The target is a DinB superfamily protein from Desulfovibrionaceae, or possibly one domain of it. Its site is a largely nonpolar surface of helices and adjoining loops, and the starting design was an 81-residue helical minibinder.

Target sequence: MQASFISAQELVRAVLGVVGECFDGAQDRGAFLVPGQGGLLALLDGLSASQASTPVAGESIATHALHLAFSLDAFTDWIEGTRDKEYDWESSWTVSTVNEREWLAVRRRMADQAGRLREVIERRAPVDPEAAWSAAGVLAHTAYHLGAVQVKADVLSNGH

Starting binder sequence: SESESESESERERRRRRRKEKREELLEIIKNSDDADIVAKAMFLFIKLAAIDADNFESFEEEFLKVIEVVYNKLQEPEEEQ

Folding the sequences together gives this model.
């Protein structure tokens, strides 16, 4: 069986590019998004708290955003080296509705977290293998919730 | 109601094609030594898995396939020096 290896530094660079695109969108020629297409932050900013609180095929967009924000905190701690802290992952899914104040707070928190996470990954992942593959986990969680939010927002705009 | 013109058979075909694409993407992730290709394939795999996932648990099963492959790619051979 052929093994194919990638250095942590190369993977970190590539992962950060995709994660950045997920949050902020493509500035020019993006890896996966059309140039000029907004990312998760812009998509959330375009929704009212009422839209974010409307369930679509299960969870509301607000639930996805709150769970993702919880996950970003957990990943940031883990990548920084804090790995003995316990997280209540199940409870992170339990909020389904937000008022306008709460919705604004979630969006602001996530914007701050996106910046913080990038800084932590750049600093830690090249020198700590646990941090490096955790960055891959960050990509997976971010892409999942971006995809879910995109689909649900599209349903809301098309007549629900 | 009748706002959708797409048949159930057509939806099933797209779901199957997305699954086949995910399998192809996983092979690309496994076999490529180019970090940019791997990261792009990871993103596409996860996005396709998210479309078809019934819930986070079923997505998590697909997500872990990618993470396991990526973890193994980060383990450099001991004689790289």
């Amino acid at each position: 069986m052929q093994a194919s290896f990638i250095s942590a530094q190369e993977l970190v660079r590539a992962v950060l590019g995709v994660v950045g695109e997920c949050f902020d969108g493509a500035q020019d020629r993006g890896a996966f998004l059309v140039p000029g297409q907004g990312g998760l932050l812009a998509l959330l900013d375009g929704l009212s708290a009422s839209q974010a609180s409307t369930p679509v095929a299960g969870e509301s967009i607000a639930t996805h955003a709150l769970h993702l924000a919880f996950s970003l905190d957990a990943f940031t701690d883990w990548i920084e080296g804090t790995r003995d802290k316990e997280y209540d992952w199940e409870s992170s899914w339990t909020v389904s509705t937000v008022n306008e104040r709460e919705w604004l707070a979630v969006r602001r928190r996530m914007a701050d977290q996106a910046g913080r996470l990038r800084e932590v990954i750049e600093r830690r992942a090249p020198v700590d293998p646990e941090a490096a593959w955790s960055a891959a986990g960050v990509l997976a969680h971010t892409a999942y919730h971006l995809g879910a939010v995109q689909v649900k927002a599209d349903v809301l705009s098309n007549g629900h | 109601s009748e706002s959708e013109s797409e048949s159930e058979s057509e939806r099933e075909r797209r779901r199957r094609r997305r699954k086949e694409k995910r399998e192809e993407l996983l092979e690309i992730i496994k076999n490529s030594d180019d970090a940019d290709i791997v990261a792009k394939a990871m993103f596409l795999f996860i996005k396709l898995a998210a479309i078809d996932a019934d819930n986070f648990e079923s997505f998590e099963e697909e997500f872990l396939k990618v993470i396991e492959v990526v973890y193994n790619k980060l383990q450099e051979p001991e004689e790289e020096q």

All structures and binding outcomes described here were predicted from models of the complex and were not measured. Each mutant was built on, and compared with, the best design up to that point, called the template. Substitutions always refer to the binder.

## Mutant 1

A39Q/L74Y was flagged for a possible loss of predicted affinity. In the template, A39 on binder helix 2 lay against target A14, and L74 on helix 3 met target A8 and L11. The mutant could not be placed reliably on the target. Both replacements were larger and more polar, which may have suited these nonpolar contacts poorly, but their effects were not separated.

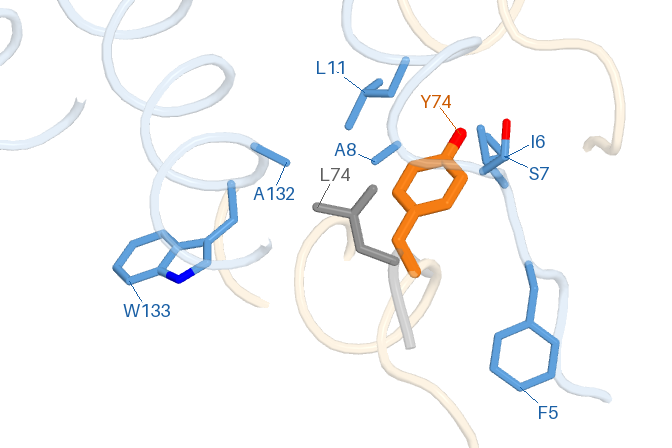
L74Y overlaid on the template's pose near target A8, L11, A132 and W133, with the old side chain gray, the new one orange and target residues blue. The close-ups each come from a single predicted structure, whose polar contacts are dashed; only those that persist from model to model count as bonds in the text.

## Mutant 2

The predicted effect of I46R/F63V on binding was unfavorable. I46 on helix 2 had covered target A140 and A143, while F63 on helix 3 had covered target G137 and A140. No dependable binding geometry emerged. Placing a charge on this nonpolar patch and removing an aromatic ring from it were both plausible causes.

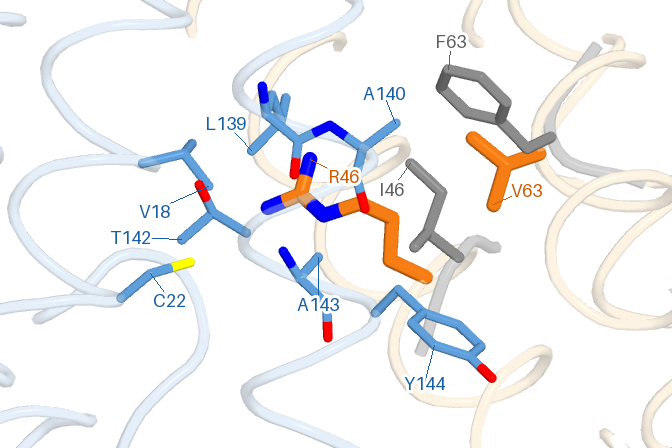
I46R/F63V overlaid on the template's pose near target L139, A140, A143 and Y144.

## Mutant 3

S32T/F59M ranked far above the template in predicted binding and replaced it. Loop residue 32 went from grazing target S4 and I6 to grazing only S4. On helix 3, M59 retained the contact that F59 had made with target Y144.

Binder F56 gained a backbone hydrogen bond to that tyrosine and binder F63 also reached it, while binder N31 lost its hydrogen bond to target S4. The flexible methionine may have let its neighbors settle around Y144, although neither substitution was tested alone.

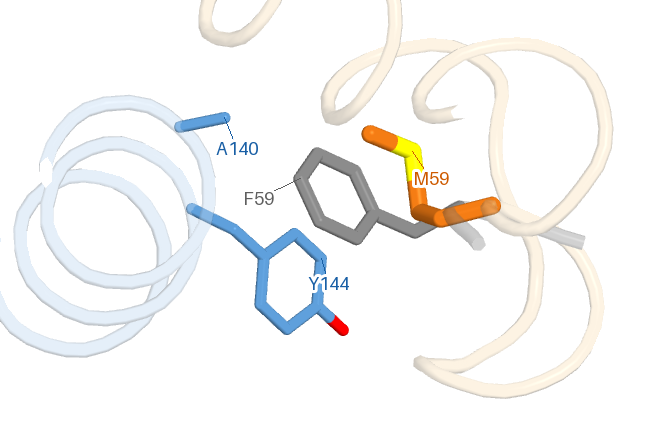
F59M beside target A140 and Y144.

## Mutant 4

E80Q appeared neutral for predicted affinity and was not retained. This residue lay in the binder's C-terminal tail and made no persistent target contact as either glutamate or glutamine, so its charge probably mattered little.

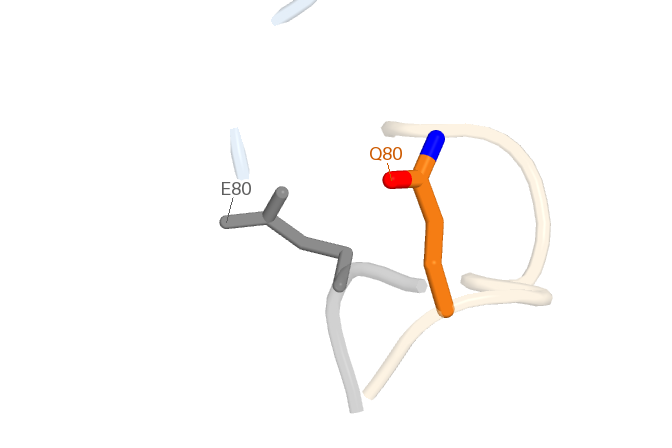
E80Q with the previous binder overlaid on the new pose and no target residue near enough to draw.

## Mutant 5

A35G/A50P had a strongly unfavorable predicted effect on binding. Toward opposite ends of helix 2, A35 had touched target E10 and A50 had touched target Y144. The mutant's placement was uncertain. Glycine makes a helix more flexible and proline interrupts its backbone hydrogen bonds, so either could have unsettled this contact helix.

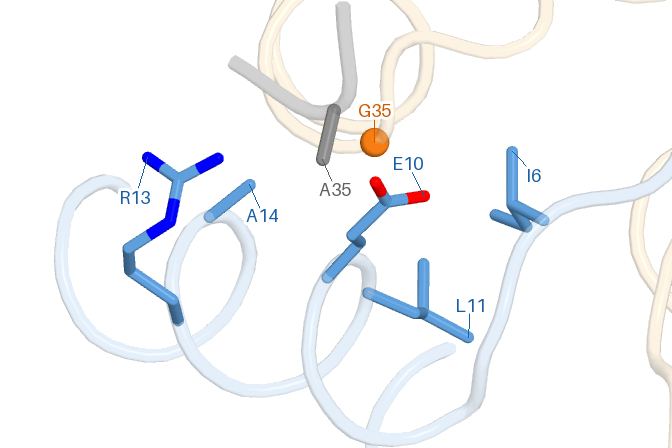
A35G near target I6, E10, R13 and A14.

## Mutant 6

Modeling placed I67L above the template, and it was carried forward. I67 on helix 3 had rested against target W133 and A136. Leucine kept these contacts, reached target G137 and formed a backbone hydrogen bond to W133. Binder L74 also gained target A132, while binder V70 lost target L11.

The two side chains are isomers, so the benefit presumably came from shape. Leucine branches farther from the backbone, which may have fitted the shallow surface at A136 and G137 better.

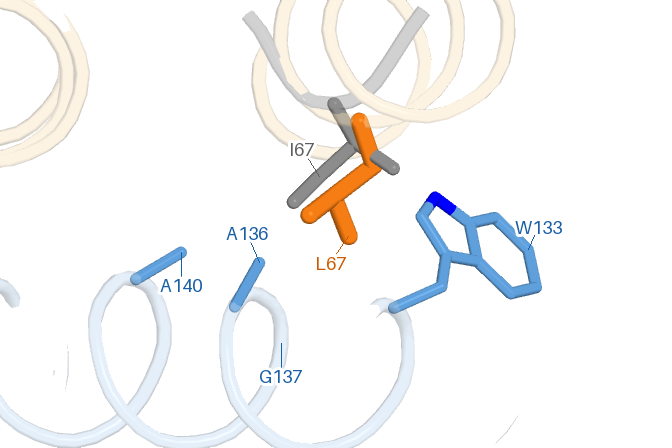
I67L against target W133, A136, G137 and A140.

## Mutant 7

D34H/A39P was flagged for a large loss of predicted affinity. Loop residue D34 had only brushed target I6, whereas A39 had sat against target A14. The model gave no trustworthy arrangement of the complex. A proline within helix 2 was the likelier cause, though the histidine could not be excluded.

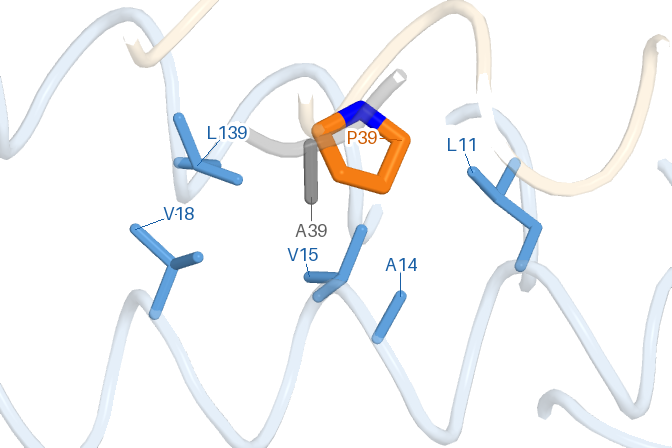
A39P overlaid on the template's pose near target L11, A14, V15 and V18.

## Mutant 8

S58G/P77G had essentially no predicted effect on binding and was not kept. Position 58 on helix 3 had no stable target contact before or after. In the tail, P77 had leaned on target F5, which glycine scarcely reached. Binder A39 gained target V18 and binder L44 lost target F32. The proline contact therefore seemed dispensable.

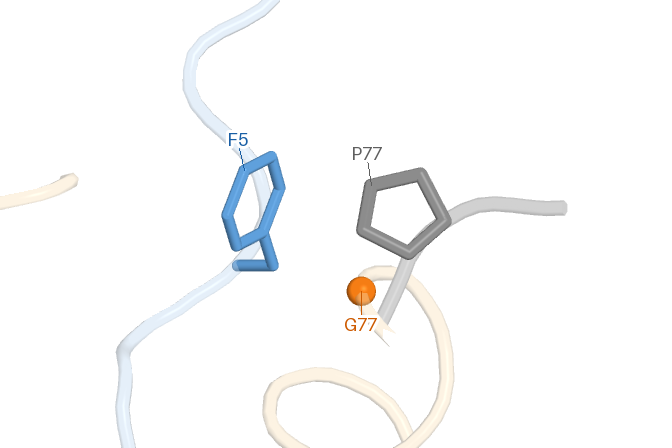
P77G beside target F5, with the previous binder overlaid on the new pose.

## Mutant 9

A39Y fell far below the template in predicted binding. The close contact between A39 and target A14 gave way to a complex with no well-defined orientation. This single substitution suggested that there was too little room for a ring between the two helices. Together with the glutamine and proline mutants, it pointed to a need for a small, helix-compatible residue.

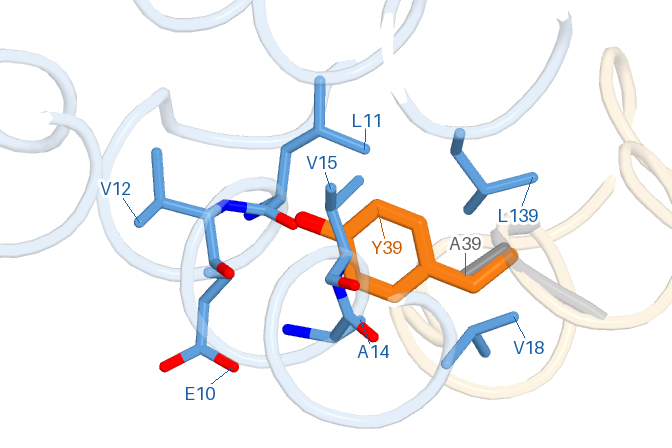
A39Y overlaid on the template's pose among target L11, A14, V15, V18 and L139.

## Mutant 10

D36A/K73W was predicted to reduce affinity sharply. D36 on helix 2 had formed a salt bridge with target R13. K73 on helix 3 had hydrogen bonded to the backbone of target S4, paired its own backbone with that of target I6, and lain against I6.

The mutant could not be positioned with confidence. Alanine could not form the salt bridge, and tryptophan may have crowded the target's N-terminal loop, but their separate contributions were unknown.

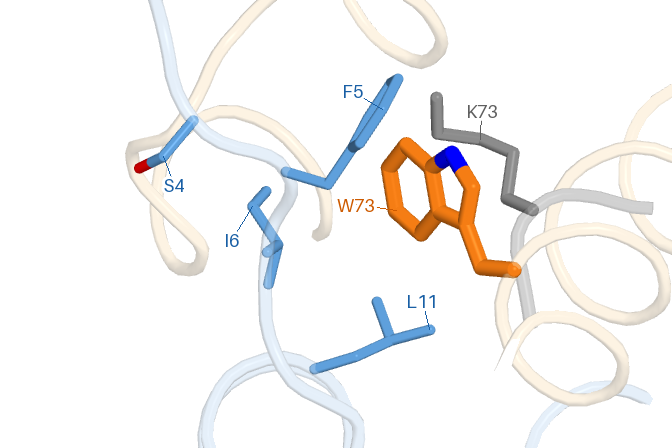
K73W near target S4, F5, I6 and L11.

## Mutant 11

The computed effect of F43W/N55Q on binding was strongly unfavorable. F43 on helix 2 had occupied a hydrophobic pocket formed by target V18, C22, F32, A143 and L146. Tryptophan retained V18, F32 and A143 but lost C22 and L146. Loop residue 55 lost its marginal contact with target Y144.

Other contacts shifted, with binder M42 gaining target L139 and binder F56 losing target W93, for example. The larger ring probably seated less well in the pocket, although it was not tested alone.

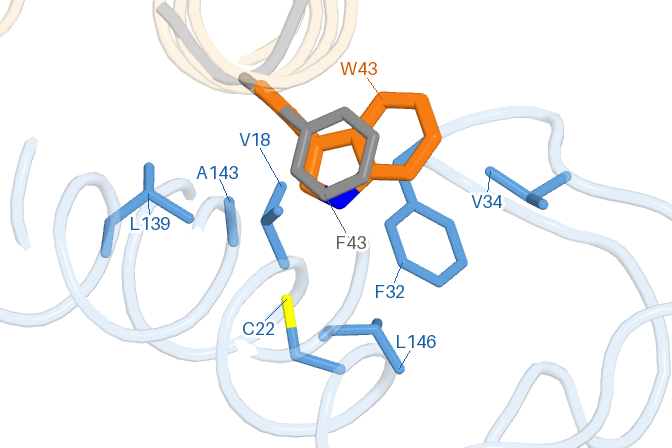
F43W among target V18, C22, F32, A143 and L146.

## Mutant 12

F63L ranked below the template in predicted binding. The phenylalanine on helix 3 had spanned target A140, H141 and Y144, whereas leucine reached only A140. A smaller aliphatic side chain apparently could not extend to the two target rings, consistent with the earlier decline of the mutant containing F63V.

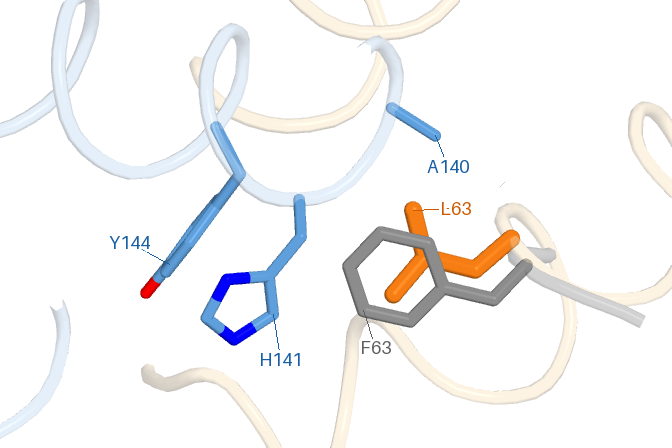
F63L beside target A140, H141 and Y144.

## Mutant 13

K30W/M42E was flagged for a substantial drop in predicted affinity. K30 on helix 1 had been peripheral, just reaching target A3 and S4, while M42 on helix 2 had rested on target A136. No reliable complex was obtained. Burying a carboxylate against this nonpolar surface would be costly, making M42E the more likely, though unproven, cause.

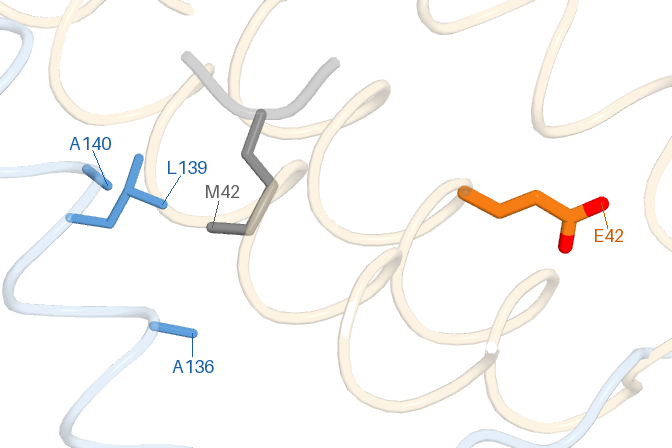
M42E overlaid on the template's pose near target A136, L139 and A140.

## Mutant 14

F56D/Y71M had a markedly unfavorable predicted effect on binding. F56 on helix 3 had contacted target W93, H141 and Y144, with a backbone hydrogen bond to Y144. Aspartate held none of these interactions.

Farther along the helix, M71 kept the contact of Y71 with target W133 and added A132. However, binder L67 lost its hydrogen bond to W133, and binder L74 lost A132 and W133. Removing F56 from the aromatic cluster was a likely cause, but both ends of the helix were affected.

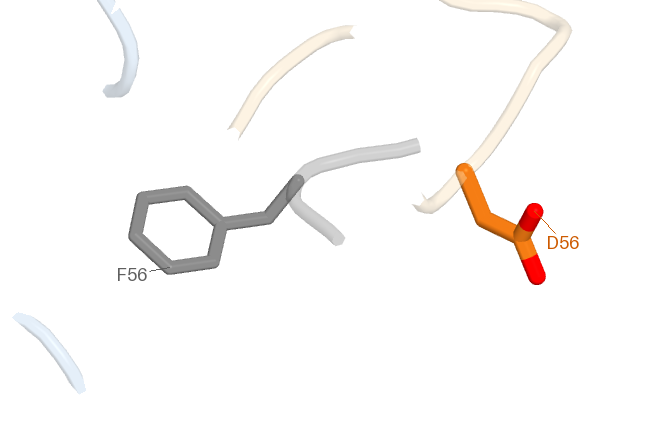
F56D with the previous binder overlaid on the new pose and no target residue near enough to draw.

## Mutant 15

Modeling put D34L/D36E far below the template. Loop residue D34 had made only a glancing contact with target I6, and D36 had paired with target R13. The mutant's binding geometry was unresolved. Because glutamate preserved the charge, the old contacts did not readily explain the result. The salt bridge may have required aspartate's shorter reach, or D34 may have stabilized the start of helix 2.

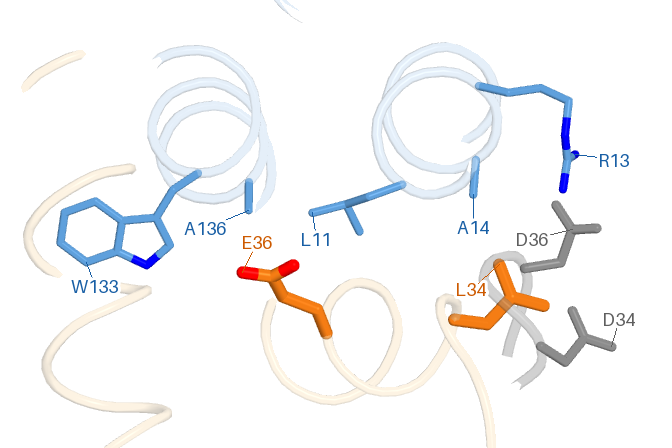
D34L/D36E overlaid on the template's pose near target L11, R13 and A14.

## Mutant 16

I46A/Y71W showed a gain in predicted affinity and became the template. On helix 2, A46 kept the isoleucine's contacts with target A140, A143 and Y144. On helix 3, W71 kept target W133 and added E130.

Binder A50 gained target G147 and A148, and binder A53 gained target Y144. Contacts were lost between binder L44 and target F32, binder F56 and target W93, and binder M59 and target Y144. Alanine may have let helix 2 approach more closely while tryptophan covered more surface, but neither could be credited individually.

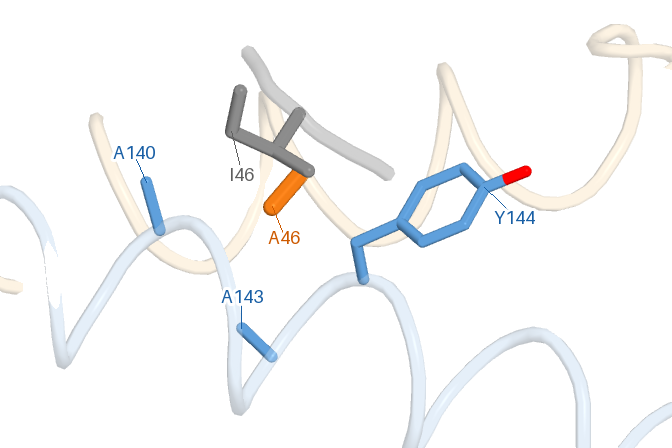
I46A against target A140, A143 and Y144.

## Resulting design and target preferences

The best design carried S32T/I46A/F59M/I67L/Y71W. It ranked far above the starting binder in predicted binding, and its interface was modeled with confidence.

Final binder sequence: SESESESESERERRRRRRKEKREELLEIIKNTDDADIVAKAMFLFAKLAAIDADNFESMEEEFLKVLEVVWNKLQEPEEEQ

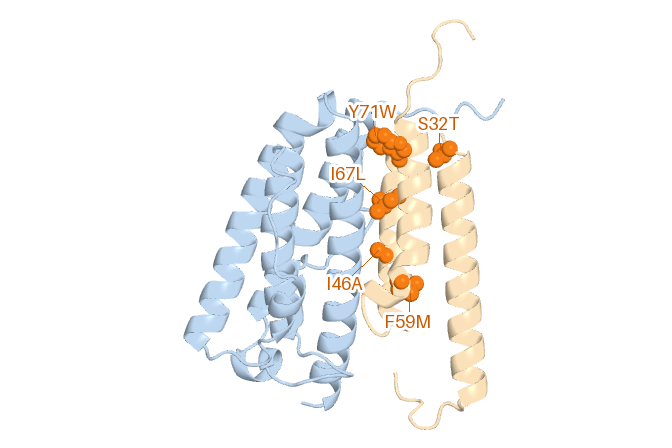
The final complex, with the target pale blue, the binder pale orange and side chains differing from the start shown as orange spheres.

On binder helix 2, the predictions favored small residues where the helices met closely: alanine at 39 against target A14 and V18, and alanines at 46 and 50 along target A140 to A148. Between these, they favored nonpolar M42 over target A136 and phenylalanine at 43 in the pocket by target V18, C22 and A143.

On helix 3, they favored aromatic F56 and F63 around target Y144, with methionine at 59 nearby. Around target W133, they favored leucine at 67 and 74 and a large aromatic residue at 71. Binder D36, paired with target R13, and binder K73, bonded to the target's N-terminal loop, supplied polar anchors. Binder positions 58, 77 and 80 tolerated the changes tried.

The predictions argued most directly against bulk at binder position 39 and a smaller side chain at 63. Paired substitutions also suggested avoiding charge at 42, 46 or 56, a larger ring at 43, proline or glycine in helix 2, and changes to D34, D36 or K73.